The surface that this nanobody covered was a pocket lined by strands and helices, largely hydrophobic, with more polar loops around its rim. It belonged to a GNAT family N-acetyltransferase from Planctomycetota. Every structure and every change in binding described here was predicted by computation, and none was observed in an experiment.

The target sequence was: MASVKIDIVGMDELDLIVNLYGQIFQPPQDHAYFRRRLEAHRVSLMMVAELERRPVGFLVGYELRYTTYYAWLIGVLPDARRMGVASQLLEAQEAWCRENDYEMVRFECYNHHRPVLHVALSHGFSIVGIRYDSRTLGNLVIFEKQLREDTA

The starting nanobody was: QVQLQESGGGLVQAGGSLRLSCAASGSISSDDVMGWYRQAPGKEREFVATINYEGSTNYADSVKGRFTISRDNAKNTVYLQMNSLKPEDTAVYYCAVIDLSPSFSPIPSYYWGQGTQVTVSS

The predicted pose of the binder on its target:
């Protein structure tokens, strides 16, 4: 059984992110697009997922504000979907967030992507809002997950 | 990939009408939104109108009441009926297909046509 391997990557491996992004999103974006976004934030995270030594997925996120992490992008190549790659990326991101003392994870996605909604809810995210985008005619669902337990 | 082919642009006098069309081919989903944007010389590309598969629409304020967007789902073709044209409507008009479901992200994907020129003379 082939397993998904997930590694944290730095700016010296940004071309992996740029390449995967261009295969998943349109239009493609260059190194400068990602560098500007990542350098605008105190802390950022990039991970790459591999199946049988082939990069098939990635994530990018950053600190939105003190103790709140924003999961900006998780992308998986079409031919690697429905193999658990996105869920494993989400789980790796959450583990990293806990190790780095984040108390909250936030992300957003359009409601048309039903598998994403199911993955989010099954991983303990709560829907905290919905925003209609009249230009795209889409509903953007806002998710948050509290990582910190009450103690005292 | 999505490929888009626009047609129907041209020169028209103020007060006149034009109908643009755009056929989409390739990997098109019934969840995809179609639309029109325009870009005048020296200006940024601006939103004109969008329509989803079910026929829900949205229009820029500057074109409401004058422009009508419609689509033929069987042909994956979107239309823009432009009435009561003004010199200010002069621009290159771009067809767009908007994919709202590429991944875990608030970022939609846009596929663009090459554009068709609309020129409105006074």

I number residues sequentially along each chain, without an antibody scheme. The binder's CDR3 reached into the pocket with F104, while CDR2 lay against the target's S134 to L137 stretch. Each design was made from the best one so far, which I call the reference.

We begin with V33Y+S103T. Binder V33, in CDR1, rested on target T136, and S103, in CDR3, touched target F25 and hydrogen-bonded to the backbone of I74 and G75. The modelled interface deteriorated sharply, and no reliable pose emerged. Either larger side chain may have crowded its site.

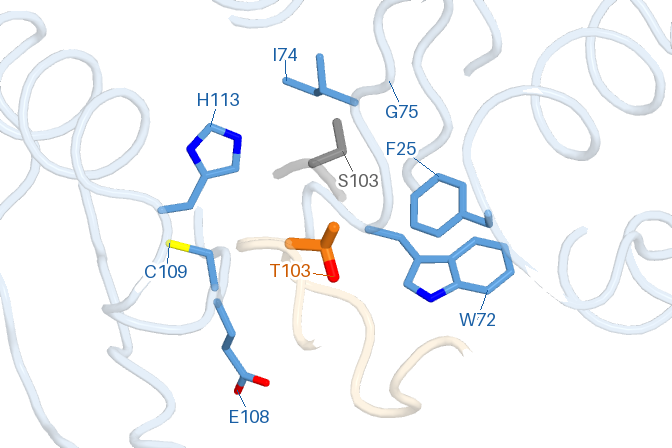
S103T laid onto the reference pose near target F25, I74 and G75, with the old side chain gray, the new one orange and target residues blue. These views use one predicted model apiece and draw its polar contacts as dashes; some don't hold up in repeat predictions, and the text doesn't count them.

Y111K replaced a CDR3 tyrosine that leaned on target Q26. This brought a large deterioration, and the model could not place the binder with confidence. A flexible, charged lysine was probably a poor substitute for a flat ring.

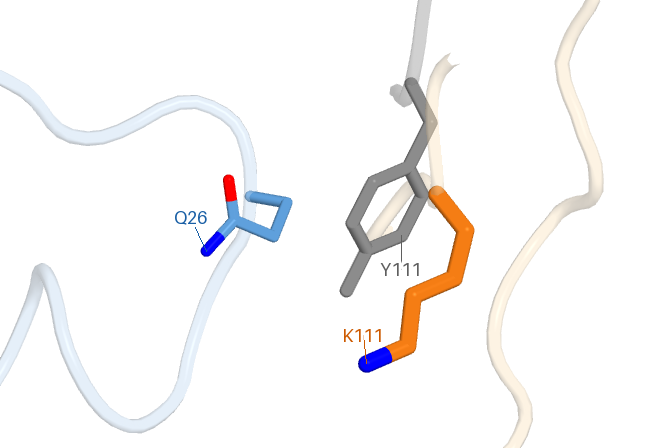
Y111K beside target Q26.

In S101I+S105E, two CDR3 serines changed: S101 had touched target H113, and S105 had touched F25 and L73. The modelled interface deteriorated badly, leaving no trustworthy pose. Burying a charge beside those hydrophobic residues could have been costly, though the isoleucine may have contributed too.

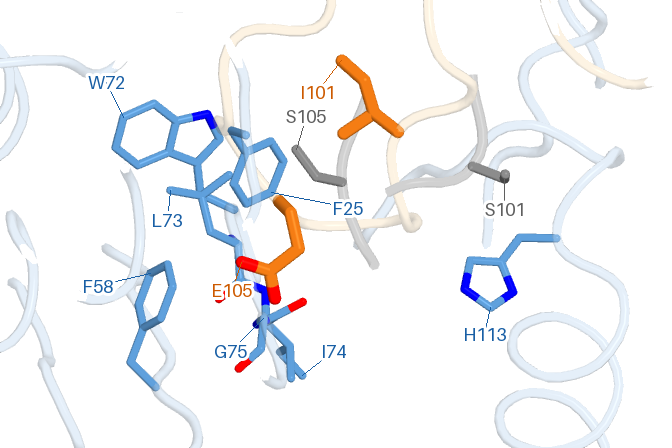
S101I+S105E laid onto the reference pose near target F25, L73 and H113.

L100Y+F104W enlarged two CDR3 side chains. L100 had contacted target Y110, H112 and T136, while F104 sat among target I74, A86, F107, V116 and V119 and paired its backbone with that of I74. The deterioration was severe, and the predicted pose uncertain. Perhaps the pocket had no room for tryptophan, or the rim none for tyrosine.

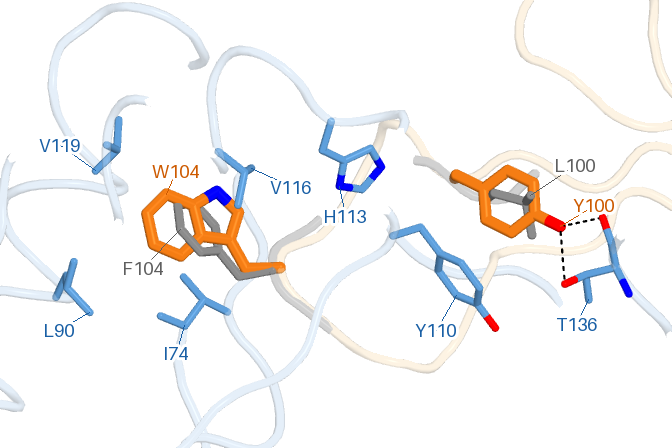
L100Y+F104W with target I74, Y110, V116 and V119.

Over in CDR2, T50Y replaced a threonine that lay against target R135 and L137 and hydrogen-bonded to the R135 backbone. The modelled interface deteriorated greatly, with no dependable pose. A tyrosine's hydroxyl sits much farther out, so it probably could not make the same bond.

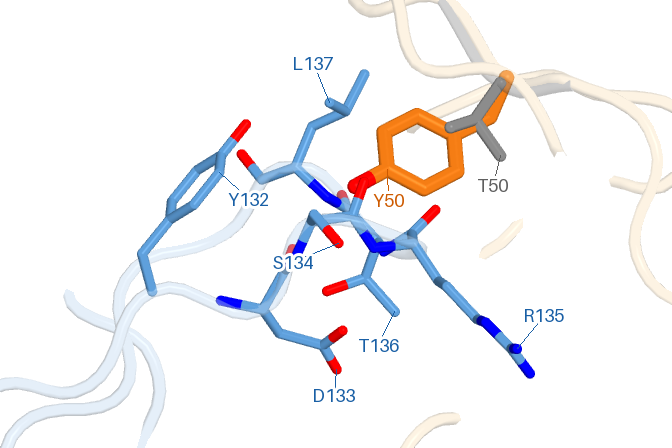
T50Y laid onto the reference pose beside target R135 and L137.

S103D+S109N altered two CDR3 serines that touched target F25. S103 bonded to the target backbone at I74 and G75, and S109 contacted Q26 and bonded to its backbone. The modelled interface improved, and this design became the reference. Binder D103 now lay against target F25 and G75, bonded to the V76 backbone and formed a salt bridge with R81, while N109 kept the serine's contacts. Nearby, the backbone of binder P102 switched its hydrogen bond from target R81 to H113. A carboxylate suits backbone amides and an arginine, so the aspartate was the likelier cause, but it was never tested alone.

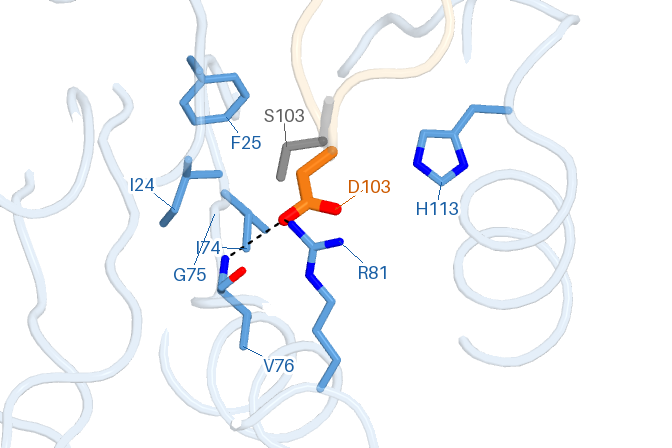
S103D among target F25, G75, V76 and R81.

Next came S101N+P102A in CDR3. Both old residues bonded through their backbones to target H113; S101 also rested against it, and P102 against F25. The pair improved the modelled interface and was carried forward. Binder N101 kept the serine's contacts, reached target H112 and added a bond to the H113 backbone. A102 still touched F25 but lost its bond to H113. The longer amide may have fitted the histidine loop better, or removing proline may have relaxed CDR3.

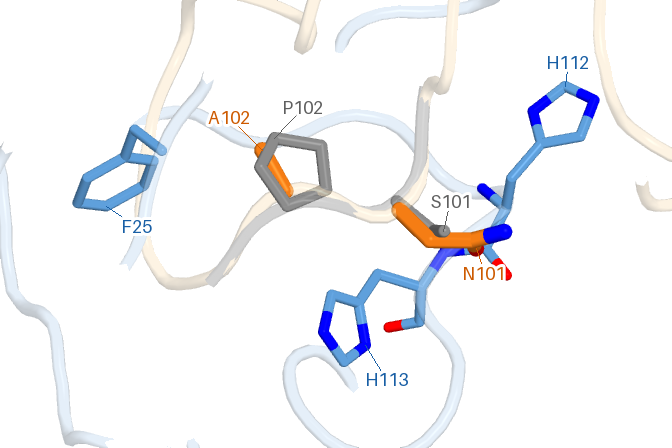
S101N+P102A with target F25, H112 and H113.

N101S+Y110F changed that asparagine, which engaged target H112 and H113, along with the binder's own Y110, a CDR3 residue paired backbone to backbone with target Q26. The modelled interface deteriorated markedly. S101 lost the H112 contact and the bond to the H113 backbone, while F110 kept its pairing. Those losses offered one explanation, but the missing tyrosine hydroxyl could also have mattered.

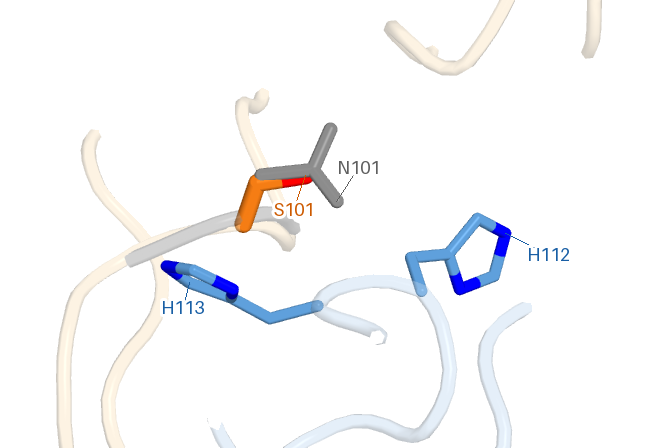
N101S beside target H112 and H113.

With S105G+I107L, the CDR3 residues in question were S105, then touching target F25, and I107, touching W72. The result was a steep deterioration of the modelled interface. G105 only grazed the target, L107 moved to target L73, and binder P106 lost target E108. Glycine may have loosened the loop, and leucine's different branching may have shifted it.

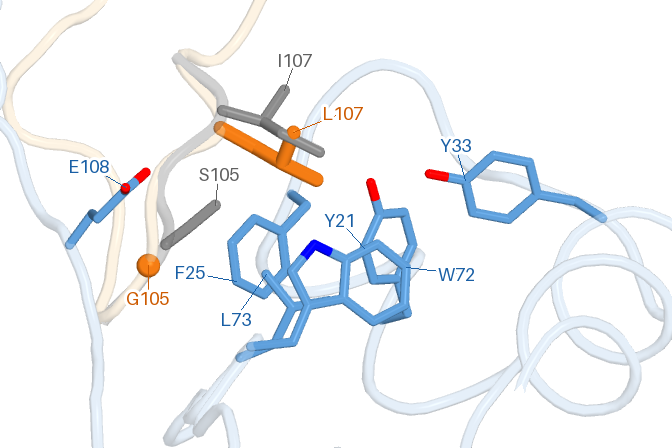
S105G+I107L near target F25, W72, L73 and E108.

N58Y replaced a CDR2 asparagine that touched target S134 and bonded to its backbone. Here the modelled interface improved, giving a new reference. The tyrosine gave up the hydrogen bond but lay against both S134 and R135. Its broad ring probably covered enough of that loop to repay the loss.

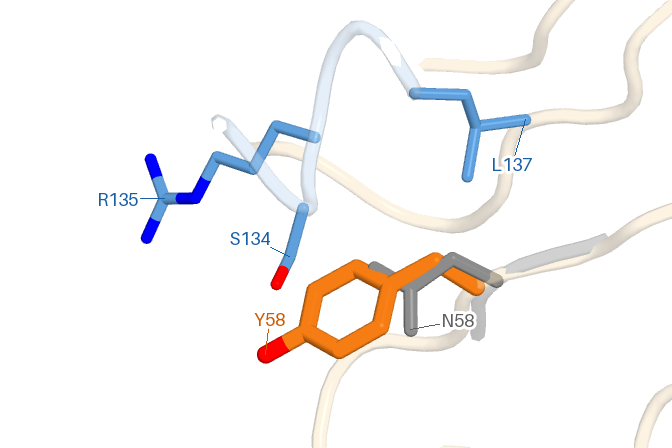
N58Y with target S134, R135 and L137.

Also in CDR2, N52M changed a residue resting on target L137. The modelled interface deteriorated heavily. Methionine still touched L137, and binder T50 lost its packing against target R135. These small changes did not explain so large a fall.

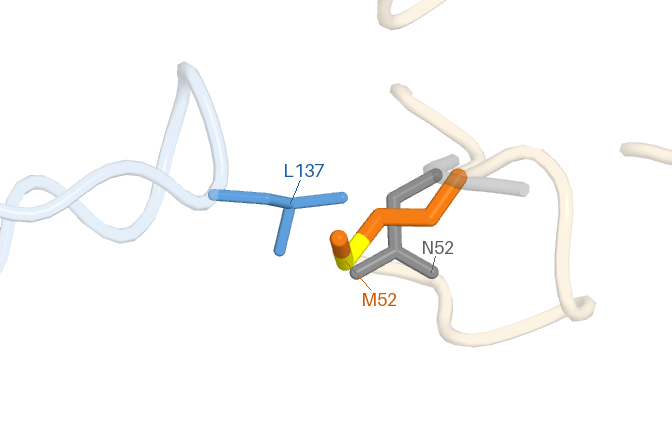
N52M beside target L137.

N101G+P106F took us back to CDR3, where N101 held target H112 and H113, and P106 lay on W72 and E108. A large deterioration of the modelled interface followed. G101 scarcely reached the histidines, F106 turned toward target A71, L73, I74, F107 and V116, and binder A102 and D103 both lost target F25. The new hydrophobic contacts seemed to come at the cost of the loop's fit elsewhere.

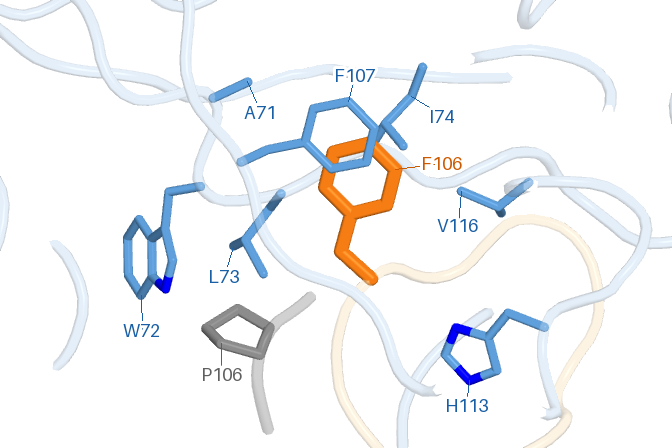
P106F near target W72, I74, F107 and V116, with the old binder laid onto the new pose.

Y58N+Y110F took the CDR2 ring off target S134 and R135 and removed the hydroxyl from binder Y110, the backbone partner of target Q26. The modelled interface deteriorated sharply. N58 regained its bond to S134, but neither it nor binder T50 packed against R135, and F110 kept its backbone bond. Undoing N58Y presumably explained some of this. Y110F had now appeared in two poor designs, which made it suspect, although it was never tried by itself on a reference.

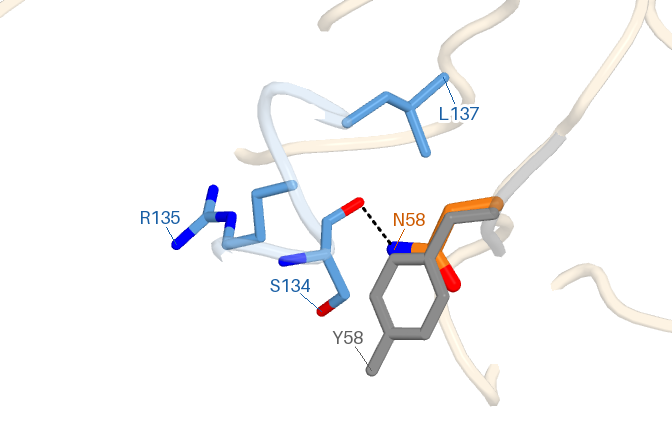
Y58N with target S134, R135 and L137.

L100S shortened the CDR3 leucine lying against target Y110 and H112. This caused a major deterioration in the model. Serine made only glancing contact, binder N101 lost its packing on target H113, and P106 left target E108. The leucine's nonpolar bulk probably helped seat the loop.

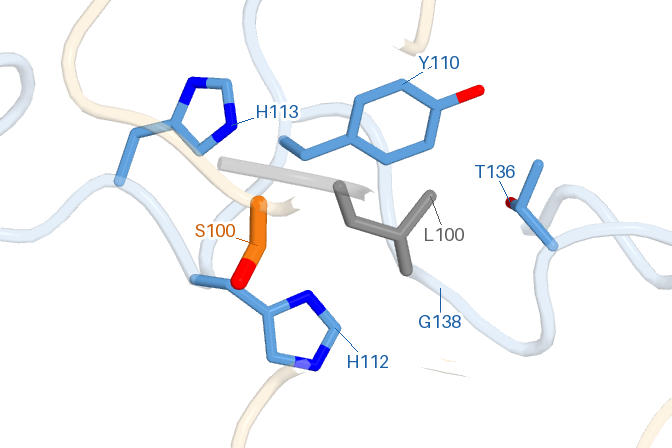
L100S near target Y110, H112 and H113.

Y111I put a branched aliphatic side chain where the CDR3 tyrosine met target Q26. The modelled interface deteriorated greatly. Isoleucine hardly reached Q26, and contacts gained elsewhere in the loop did not compensate. Together with the lysine result, this suggested that the site favored the tyrosine's flat face.

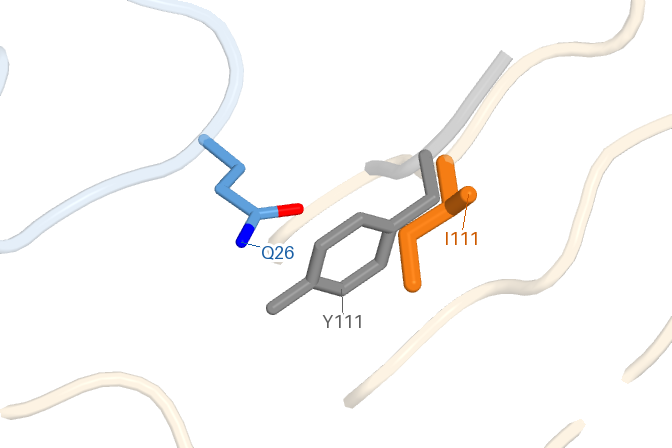
Y111I beside target Q26.

P106Y+I107Y changed neighbors in CDR3: P106 sat on target W72 and E108, while I107 by then only brushed target Y33, W72 and Y110. The modelled interface deteriorated severely, and no convincing pose remained. Two large rings may have overfilled the space, or the loop may have needed proline's rigidity.

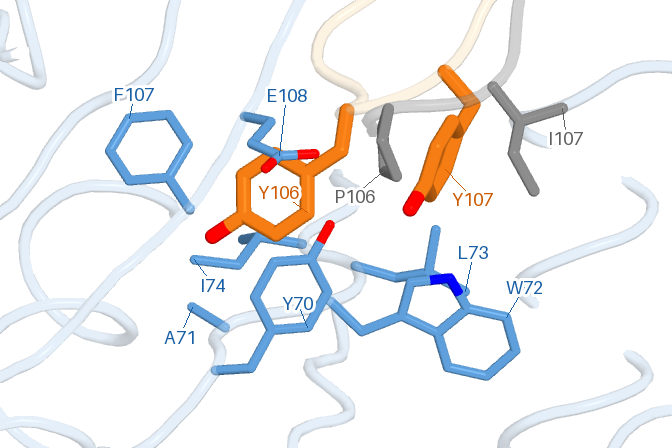
P106Y+I107Y laid onto the reference pose near target W72, F107 and E108.

The best design overall therefore carried N58Y+S101N+P102A+S103D+S109N. Its modelled interface was confidently predicted and greatly improved over the start.

Its sequence was: QVQLQESGGGLVQAGGSLRLSCAASGSISSDDVMGWYRQAPGKEREFVATINYEGSTYYADSVKGRFTISRDNAKNTVYLQMNSLKPEDTAVYYCAVIDLNADFSPIPNYYWGQGTQVTVSS

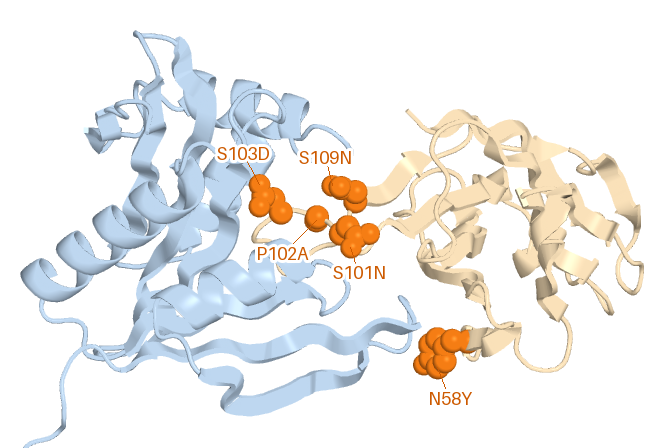
The whole final complex, with the target pale blue, the binder pale orange and the mutated side chains as orange spheres.

So what did this target want from a binder? The predictions favored a CDR3 that placed F104 among target I74, L90, F107, V116 and V119, supported by a medium-sized hydrophobic L100, a small S105 and a rigid P106. Around that core they favored short polar side chains where the binder bonded to the target's backbone: D103 at V76, N101 at H113 and N109 at Q26. These, along with A102, arrived in pairs, so their individual worth stayed uncertain. At the edges, the predictions favored binder tyrosines at 58, against target S134 and R135, and at 110 and 111, beside target Q26, with compact, polar T50 and N52 in CDR2.

The changes to avoid, by these predictions, were extra bulk at binder positions 50 and 52, larger rings around the tip of CDR3, glycines within that loop, and loss of the leucine at 100 or the tyrosine at 111. The warnings about larger CDR3 rings and glycines rested on paired mutations alone.